# Nanobody design against a MarR family regulator

The target was a MarR family winged helix-turn-helix transcriptional regulator from Streptomycetaceae.

Target sequence: MTGEDLLRLLVRTQIHLWEAADSALRDTHDLPLARYLPMRVIEQVPDCRIQDIAEQLAITNSGASQAVDKIERSGHAQRRPNPTDRRSSVVELTASGRELLDAAAKTLDQEMRRNLKVLPETARRQMADSLEALLAPLPD

Starting nanobody, numbered sequentially rather than by an antibody scheme: EVQLVESGGGLVQAGGSLRLSCVASGIRISSLLMAWYRQPPGNERDWVATIFVKSTRYADSVKGRFTVSRDNAKNTLYLQMNSLEPEDTATYYCWDVFKRIWGQGTLVTVSS

Here is the predicted structure of the unmutated complex.
């Protein structure tokens, strides 16, 4: 298998799993995965800023800001000015945002378990190890 | 300007324990995916453990002996190393996976 073949398999696999997760969240919670993931980052990162969302999701600061705008408009998050750094804001979930996130997380977990069932536990572990190895620093 | 700084290394006898720390300067620890690596003398860096949010994974050689954890209030990543063996002798590095930055390393020497 060539490096290009492997890359194309990775891309198609990511797209497949994304679409499965996205469909499950949209069907049950009217919540796109593209909105769910920023909400999860806001919950997990203390004093979360736009640049934290962008970094964790590998998207632009502009894309992260637009995602937060949508989450705010739905009443699930709010920006607050950062009193120690006027160039940034802190993003936090509202009470309804936390409730939605918790419910959506259960749906996502169920859907991902369904999709990964085709792999034995050893294969899932080897896949996680391999993906992390690909993220390791390259040798000099 | 983010820098990672490891500490807690030293000389310990086989069977002993050490706890390594990694702190991030210049920003809060915001990274959800962090890892520990080690470089034995004269060898390449080997993966030791990873933490993604609350999920941890370990190299087979350290399972049951090492525990990775983080304290977000202190902006600190930890590696608790128990039942140390001479084969654990290495310079230990923390790695911020998404920022792609290393710490400077802390030396652990395990004597027989």
């Amino acid at each position: 298998m060539t490096g290009e073949d492997l890359l194309r398999l990775l891309v198609r696999t990511q797209i497949h799993l994304w679409e499965a997760a996205d469909s499950a969240l949209r069907d049950t919670h009217d919540l796109p995965l593209a909105r769910y993931l920023p909400m999860r980052v806001i919950e997990q990162v203390p004093d979360c800023r736009i640049q934290d969302i962008a970094e964790q999701l590998a998207i632009t600061n502009s894309g992260a800001s637009q995602a937060v705008d949508k989450i705010e408009r739905s009443g699930h998050a709010q920006r607050r000015p950062n009193p120690t750094d006027r160039r940034s804001s802190v993003v936090e979930l509202t009470a309804s945002g936390r409730e939605l996130l918790d419910a959506a997380a259960k749906t996502l977990d169920q859907e991902m378990r369904r999709n990964l069932k085709v792999l034995p536990e050893t294969a899932r572990r080897q896949m996680a190890d391999s993906l992390e190895a690909l993220l390791a620093p390259l040798p000099d | 300007e983010v820098q990672l700084v490891e500490s807690g290394g030293g000389l310990v006898q086989a069977g002993g324990s050490l706890r390594l720390s990694c702190v991030a300067s210049g920003i809060r620890i915001s990274s959800l995916l962090m890892a520990w690596y080690r470089q034995p003398p004269g060898n390449e860096r080997d993966w030791v453990a990873t933490i993604f949010v609350k999920s941890t994974r370990y190299a087979d050689s350290v399972k049951g002996r090492f525990t990775v954890s983080r304290d977000n209030a202190k902006n600190t990543l930890y590696l608790q190393m128990n039942s140390l063996e001479p084969e654990d002798t290495a310079t230990y590095y923390c790695w911020d996976v998404f920022k792609r930055i290393w710490g400077q390393g802390t030396l652990v020497t395990v004597s027989s």

All structures and effects on binding were computed, not measured.

## 1. L33K, T50A

In the starting binder, Leu33 of CDR1 grazed target Glu132 and Leu135, while Thr50 of CDR2 lay against Glu132 and hydrogen-bonded to it. With L33K and T50A, the design was predicted to bind far more weakly. No reliable complex emerged. Alanine cannot supply the threonine hydroxyl, and lysine may have been a poor neighbour for the nonpolar Leu135.

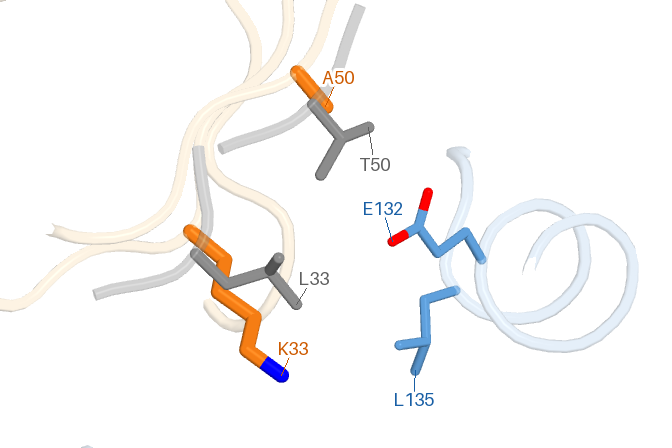
L33K and T50A beside Glu132 and Leu135, with old side chains gray, new ones orange and target residues blue. Each close-up shows one of several predicted models, with close polar atoms joined by dashes; the text follows the consensus of the predictions, so the two can differ.

## 2. R28Y, R57N, W95V, R100M

These mutations replaced binder Arg28, salt-bridged to target Asp47, and Arg57, salt-bridged to Asp129 and Glu132. In CDR3 they replaced Trp95, which rested on target Pro137, and Arg100, which hydrogen-bonded to the backbone of Leu135 and Ala136. The result was far inferior by the score, and its placement was uncertain. Losing three arginines probably cost much of the attraction to this acidic surface.

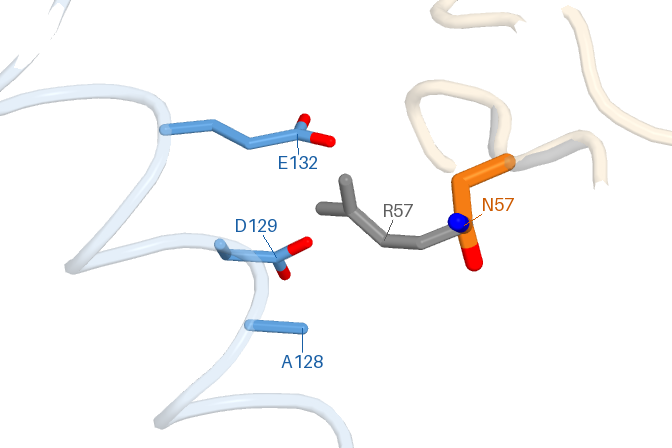
R57N superimposed beside target Ala128, Asp129 and Glu132.

## 3. R57Y, R100N

Tyrosine replaced binder Arg57, which lay on Ala128 and paired with two carboxylates of the same target helix, and asparagine replaced the backbone-binding Arg100. Predicted binding was far weaker, with no dependable pose. Tyrosine cannot form salt bridges, and asparagine may have been too short to reach the target backbone.

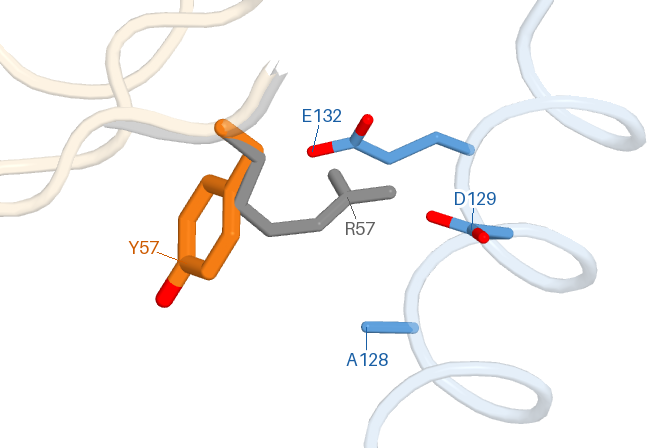
R57Y overlaid next to target Ala128, Asp129 and Glu132.

## 4. R57Y, R100W

R57Y again removed the charge facing target Asp129 and Glu132, while R100W put a large ring where arginine had met the target backbone. By the score this design was far inferior, and it could not be placed reliably. Bulk at position 100 thus offered no rescue, although the shared R57Y alone might explain this result and the previous one.

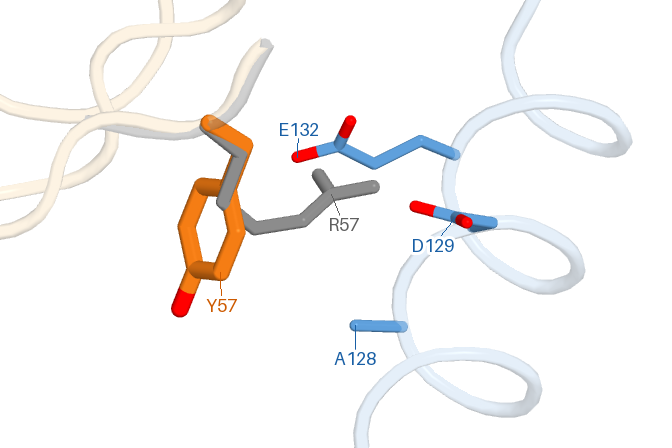
R57Y superimposed near target Ala128, Asp129 and Glu132.

## 5. T50N, R100S

Both mutations altered hydrogen-bonding residues: binder Thr50 had engaged target Glu132, and Arg100 the backbone of Leu135 and Ala136. The design was predicted to bind far more weakly and had no well-defined pose, even with Arg57 intact. Both replacements were polar, which suggested that reach and geometry mattered at one or both sites.

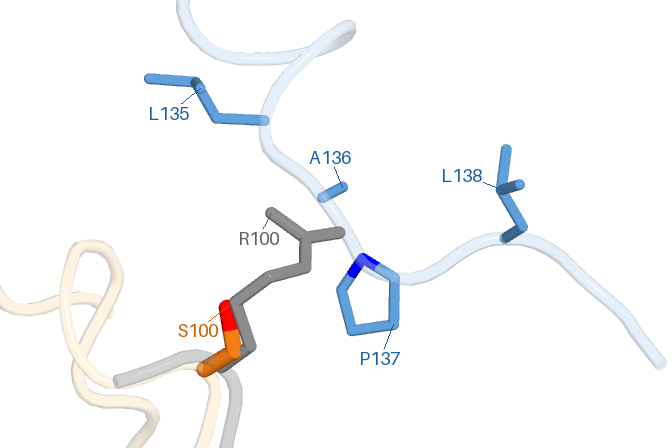
R100S beside target Leu135, Ala136, Pro137 and Leu138.

## 6. S31R, L32I

In CDR1, Ser31 only brushed target Gln56, whereas Leu32 nestled against Gln44, Val45 and Gln56 and hydrogen-bonded to Gln56 through its backbone. Mutating them to arginine and isoleucine gave a design far inferior by the score, without a trustworthy complex. The long arginine may have crowded the site, or the β-branched isoleucine may have disturbed the loop's fit.

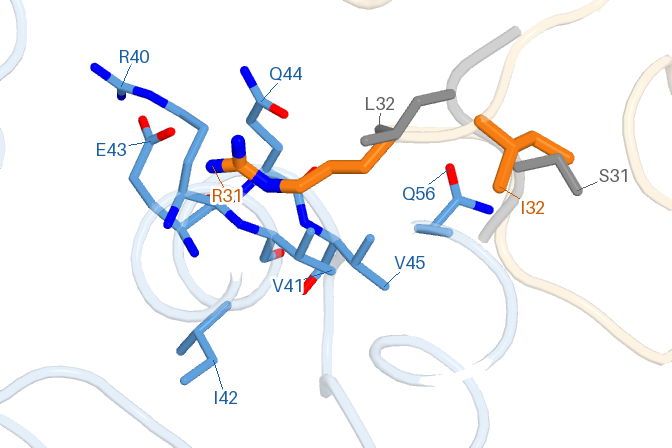
S31R and L32I overlaid beside target Arg40 through Val45 and Gln56.

## 7. T50A, R57T, W95F, F98I

Binder Thr50 and Arg57 had both engaged target Glu132, while Trp95 lay on Pro137 and Phe98 on Gln56. With all four made smaller, the nanobody was predicted to bind far more weakly. Its position was unresolved. Losing both polar partners of Glu132 was a plausible cause, though the CDR3 mutations could have contributed.

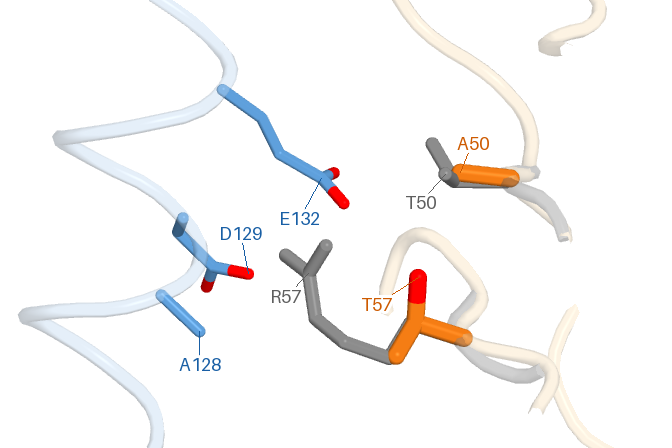
R57T and T50A superimposed by target Ala128, Asp129 and Glu132.

## 8. T50H, K99W

Aromatic side chains replaced binder Thr50, hydrogen-bonded to target Glu132, and Lys99, salt-bridged to Glu55. This pair was far inferior by the score and yielded no credible pose. Histidine may have fitted poorly in threonine's space, and tryptophan added bulk while removing a positive charge.

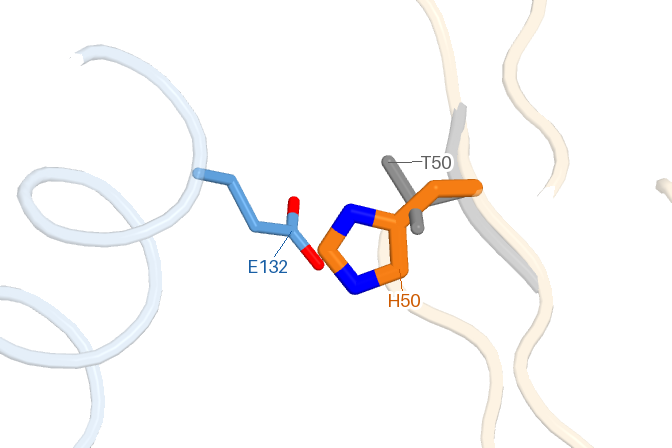
T50H overlaid next to target Glu132.

## 9. R28W, R100I

Hydrophobic residues took the place of binder Arg28, paired with target Asp47, and Arg100, bonded to the backbone of Leu135 and Ala136. Far weaker binding was predicted, again without a settled pose, so the starting sequence remained the working design. Tryptophan cannot make a salt bridge, nor isoleucine a side-chain hydrogen bond, and either loss could have been responsible.

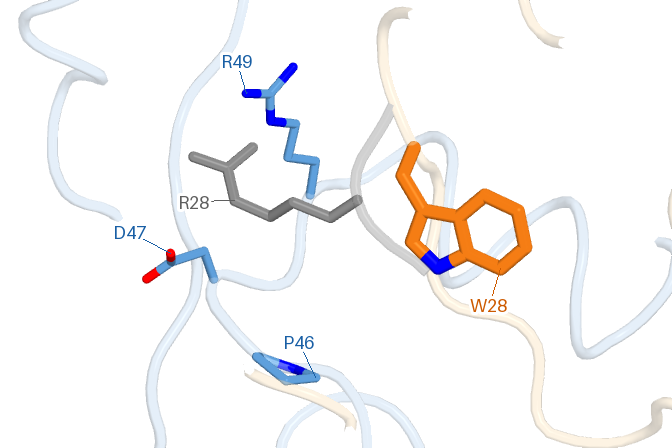
R28W superimposed beside target Pro46, Asp47 and Arg49.

## 10. S30M, L33Y, V53I, K99R

Before these mutations, binder Ser30 hydrogen-bonded to target Asp52 and, through its backbone, to Gln56. Leu33 skimmed target Glu132 and Leu135, Val53 lay on Gln44, and Lys99 paired with Glu55. The new sequence was predicted to bind more tightly and became the working design.

Tyr33 hydrogen-bonded to Glu132 and packed against Leu135, while Ile53 and Arg99 kept their predecessors' partners. Met30 gave up Asp52 and only grazed Gln56. Binder Arg28 moved its salt bridge from Asp47 to Asp52, bonded to the Asp47 backbone and lay along target Arg49, while binder Leu32 lost Val45. The tyrosine, suited to a mixed polar and nonpolar patch, or the rearranged CDR1 could explain the gain, but no mutation was tested alone.

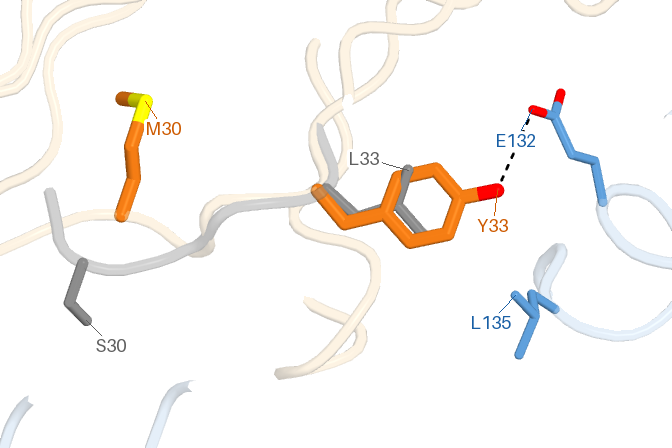
S30M and L33Y with the two binders superimposed, showing target Glu132 and Leu135.

## 11. I53V, V97T

I53V shortened the binder side chain resting on target Gln44, and V97T introduced a hydroxyl where valine met Leu135. Predicted binding was about the same, and the working design was kept. Both new residues held the same contacts, and binder Tyr33 gained packing against Glu132. Threonine's resemblance to valine in shape probably made that exchange tolerable.

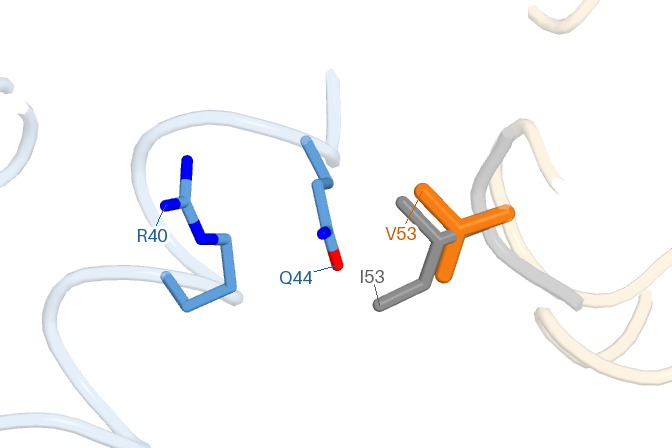
I53V beside target Arg40 and Gln44.

## 12. V97L, R99K

In CDR3, Val97, which sat against target Leu135, became leucine, and Arg99, salt-bridged to Glu55, reverted to lysine. The design was superior by the score, and both mutations were carried forward.

Leu97 touched Glu132 and Leu135 only lightly, and Lys99 had no lasting partner. Binder Trp95 gained a hydrogen bond to the Leu135 backbone and packing on Ala136. However, binder Tyr33 lost its bond to Glu132 and its packing on Leu135, and Lys54 came near the like-charged target Arg40. CDR3 may have settled better, but these mixed changes did not clearly explain the gain.

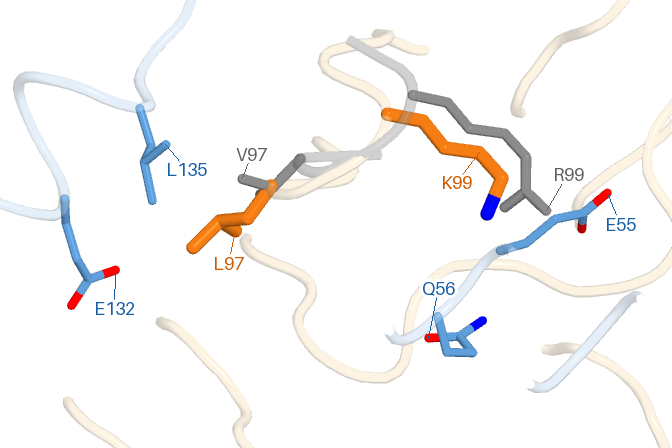
R99K and V97L with target Glu55, Gln56, Glu132 and Leu135.

## 13. M30S, I53V

These mutations restored two starting residues. In the working design, the backbone of Met30 hydrogen-bonded to target Gln56, and Ile53 lay against Arg40 and Gln44. The reverted nanobody was predicted to bind far more weakly and was set aside.

Ser30 made only glancing contact with Val45, Asp52 and Gln56, and Val53 scarcely reached Gln44. Binder Leu32 lost its backbone bond to Gln56, and Arg28 its packing on target Arg49. The larger residues may have been holding CDR1 in position. I53V had been tolerated in design 11, which pointed toward M30S or the combination, although the background differed.

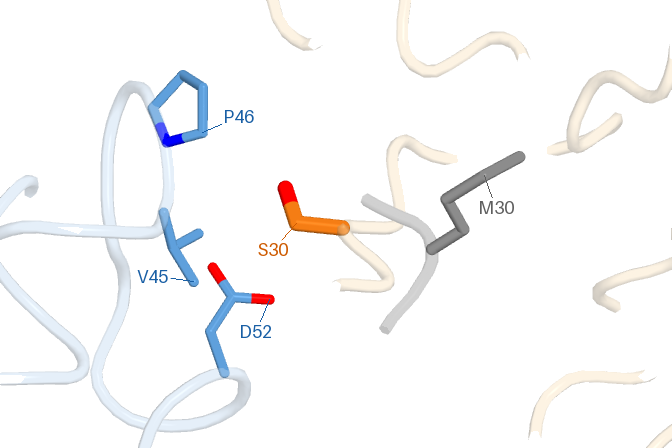
M30S with the binders superimposed, beside target Val45, Pro46 and Asp52.

## 14. S31T, R57G

Binder Ser31, in slight contact with target Gln56, became threonine, while Arg57, lying on Ala128 and bridging to Asp129 and Glu132, became glycine. The outcome was far inferior by the score, leaving the working design unchanged. No convincing complex was obtained. Loss of the salt bridges was the likeliest reason, consistent with every earlier replacement of Arg57, though each came with other mutations.

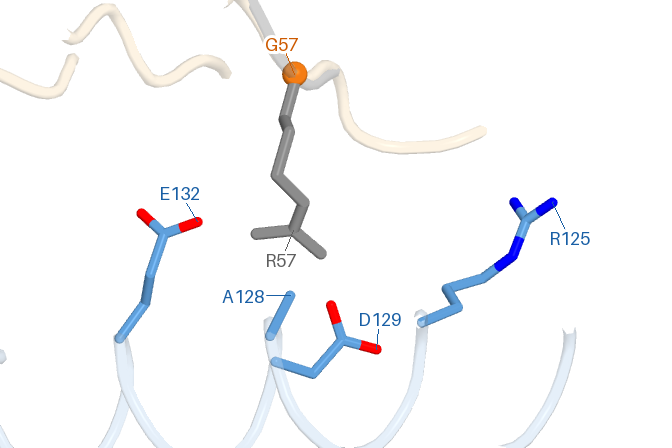
R57G overlaid beside target Arg125, Ala128, Asp129 and Glu132.

## 15. I29M, K54S

Binder Ile29 had lightly touched target Val45, Asp52 and Gln56, and Lys54 sat near the positive Arg40. With I29M and K54S, the nanobody was predicted to bind more tightly, making this the working design.

Met29 packed against Val45, and Ser54 made no persistent contact. Target Arg125 gained a hydrogen bond from the backbone of binder Tyr58 and a salt bridge with framework Asp60. Binder Tyr37 lost contact with Pro137, and Trp95 its bond to Leu135. Better nonpolar packing, relief of charge repulsion or both probably outweighed those losses.

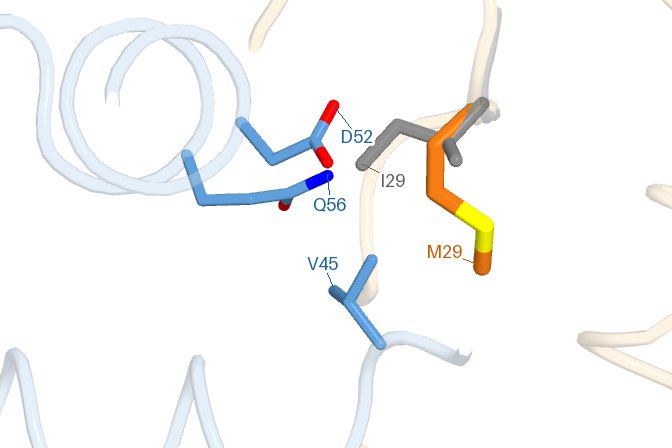
I29M beside target Val45, Asp52 and Gln56.

## The final design

Design 15 was the best overall. It carried I29M, S30M, L33Y, V53I, K54S and V97L, had a confidently modelled interface, and was predicted to bind far more tightly than the start.

Final sequence: EVQLVESGGGLVQAGGSLRLSCVASGIRMMSLYMAWYRQPPGNERDWVATIFISSTRYADSVKGRFTVSRDNAKNTLYLQMNSLEPEDTATYYCWDLFKRIWGQGTLVTVSS

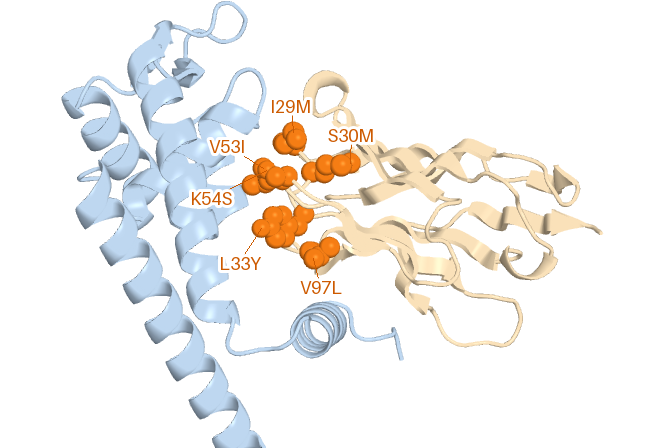
The final complex, with the target pale blue, the binder pale orange and side chains that differ from the start as orange spheres.

## What the target wanted from a binder

The predictions favored keeping three binder arginines: Arg57 against target Asp129 and Glu132, Arg28 against Asp52 and the backbone of Pro46 and Asp47, and Arg100 at the Leu135 backbone. They also favored the small hydroxyl-bearing Thr50 beside Glu132. Every design that replaced one of these fared far worse, although none was mutated alone.

Around these polar contacts, the predictions favored fairly large nonpolar side chains: Met29 on target Val45, Leu32 on Gln44 and Gln56, Ile53 on Arg40 and Gln44, and Leu97 against Glu132. The backbones of binder Met30 and Leu32 held Gln56, Trp95 covered Ala136, and Asp60 paired with Arg125. The salt bridge from binder position 99 appeared dispensable.

The changes to avoid, by these predictions, were trading the contact arginines for neutral residues of any size, replacing Thr50, mutating positions 31 and 32 as in design 6, and shrinking positions 30 and 53 together. Positive charge seemed useful where it met a carboxylate or backbone acceptor, while at position 54, near target Arg40, the favored design had a small neutral residue.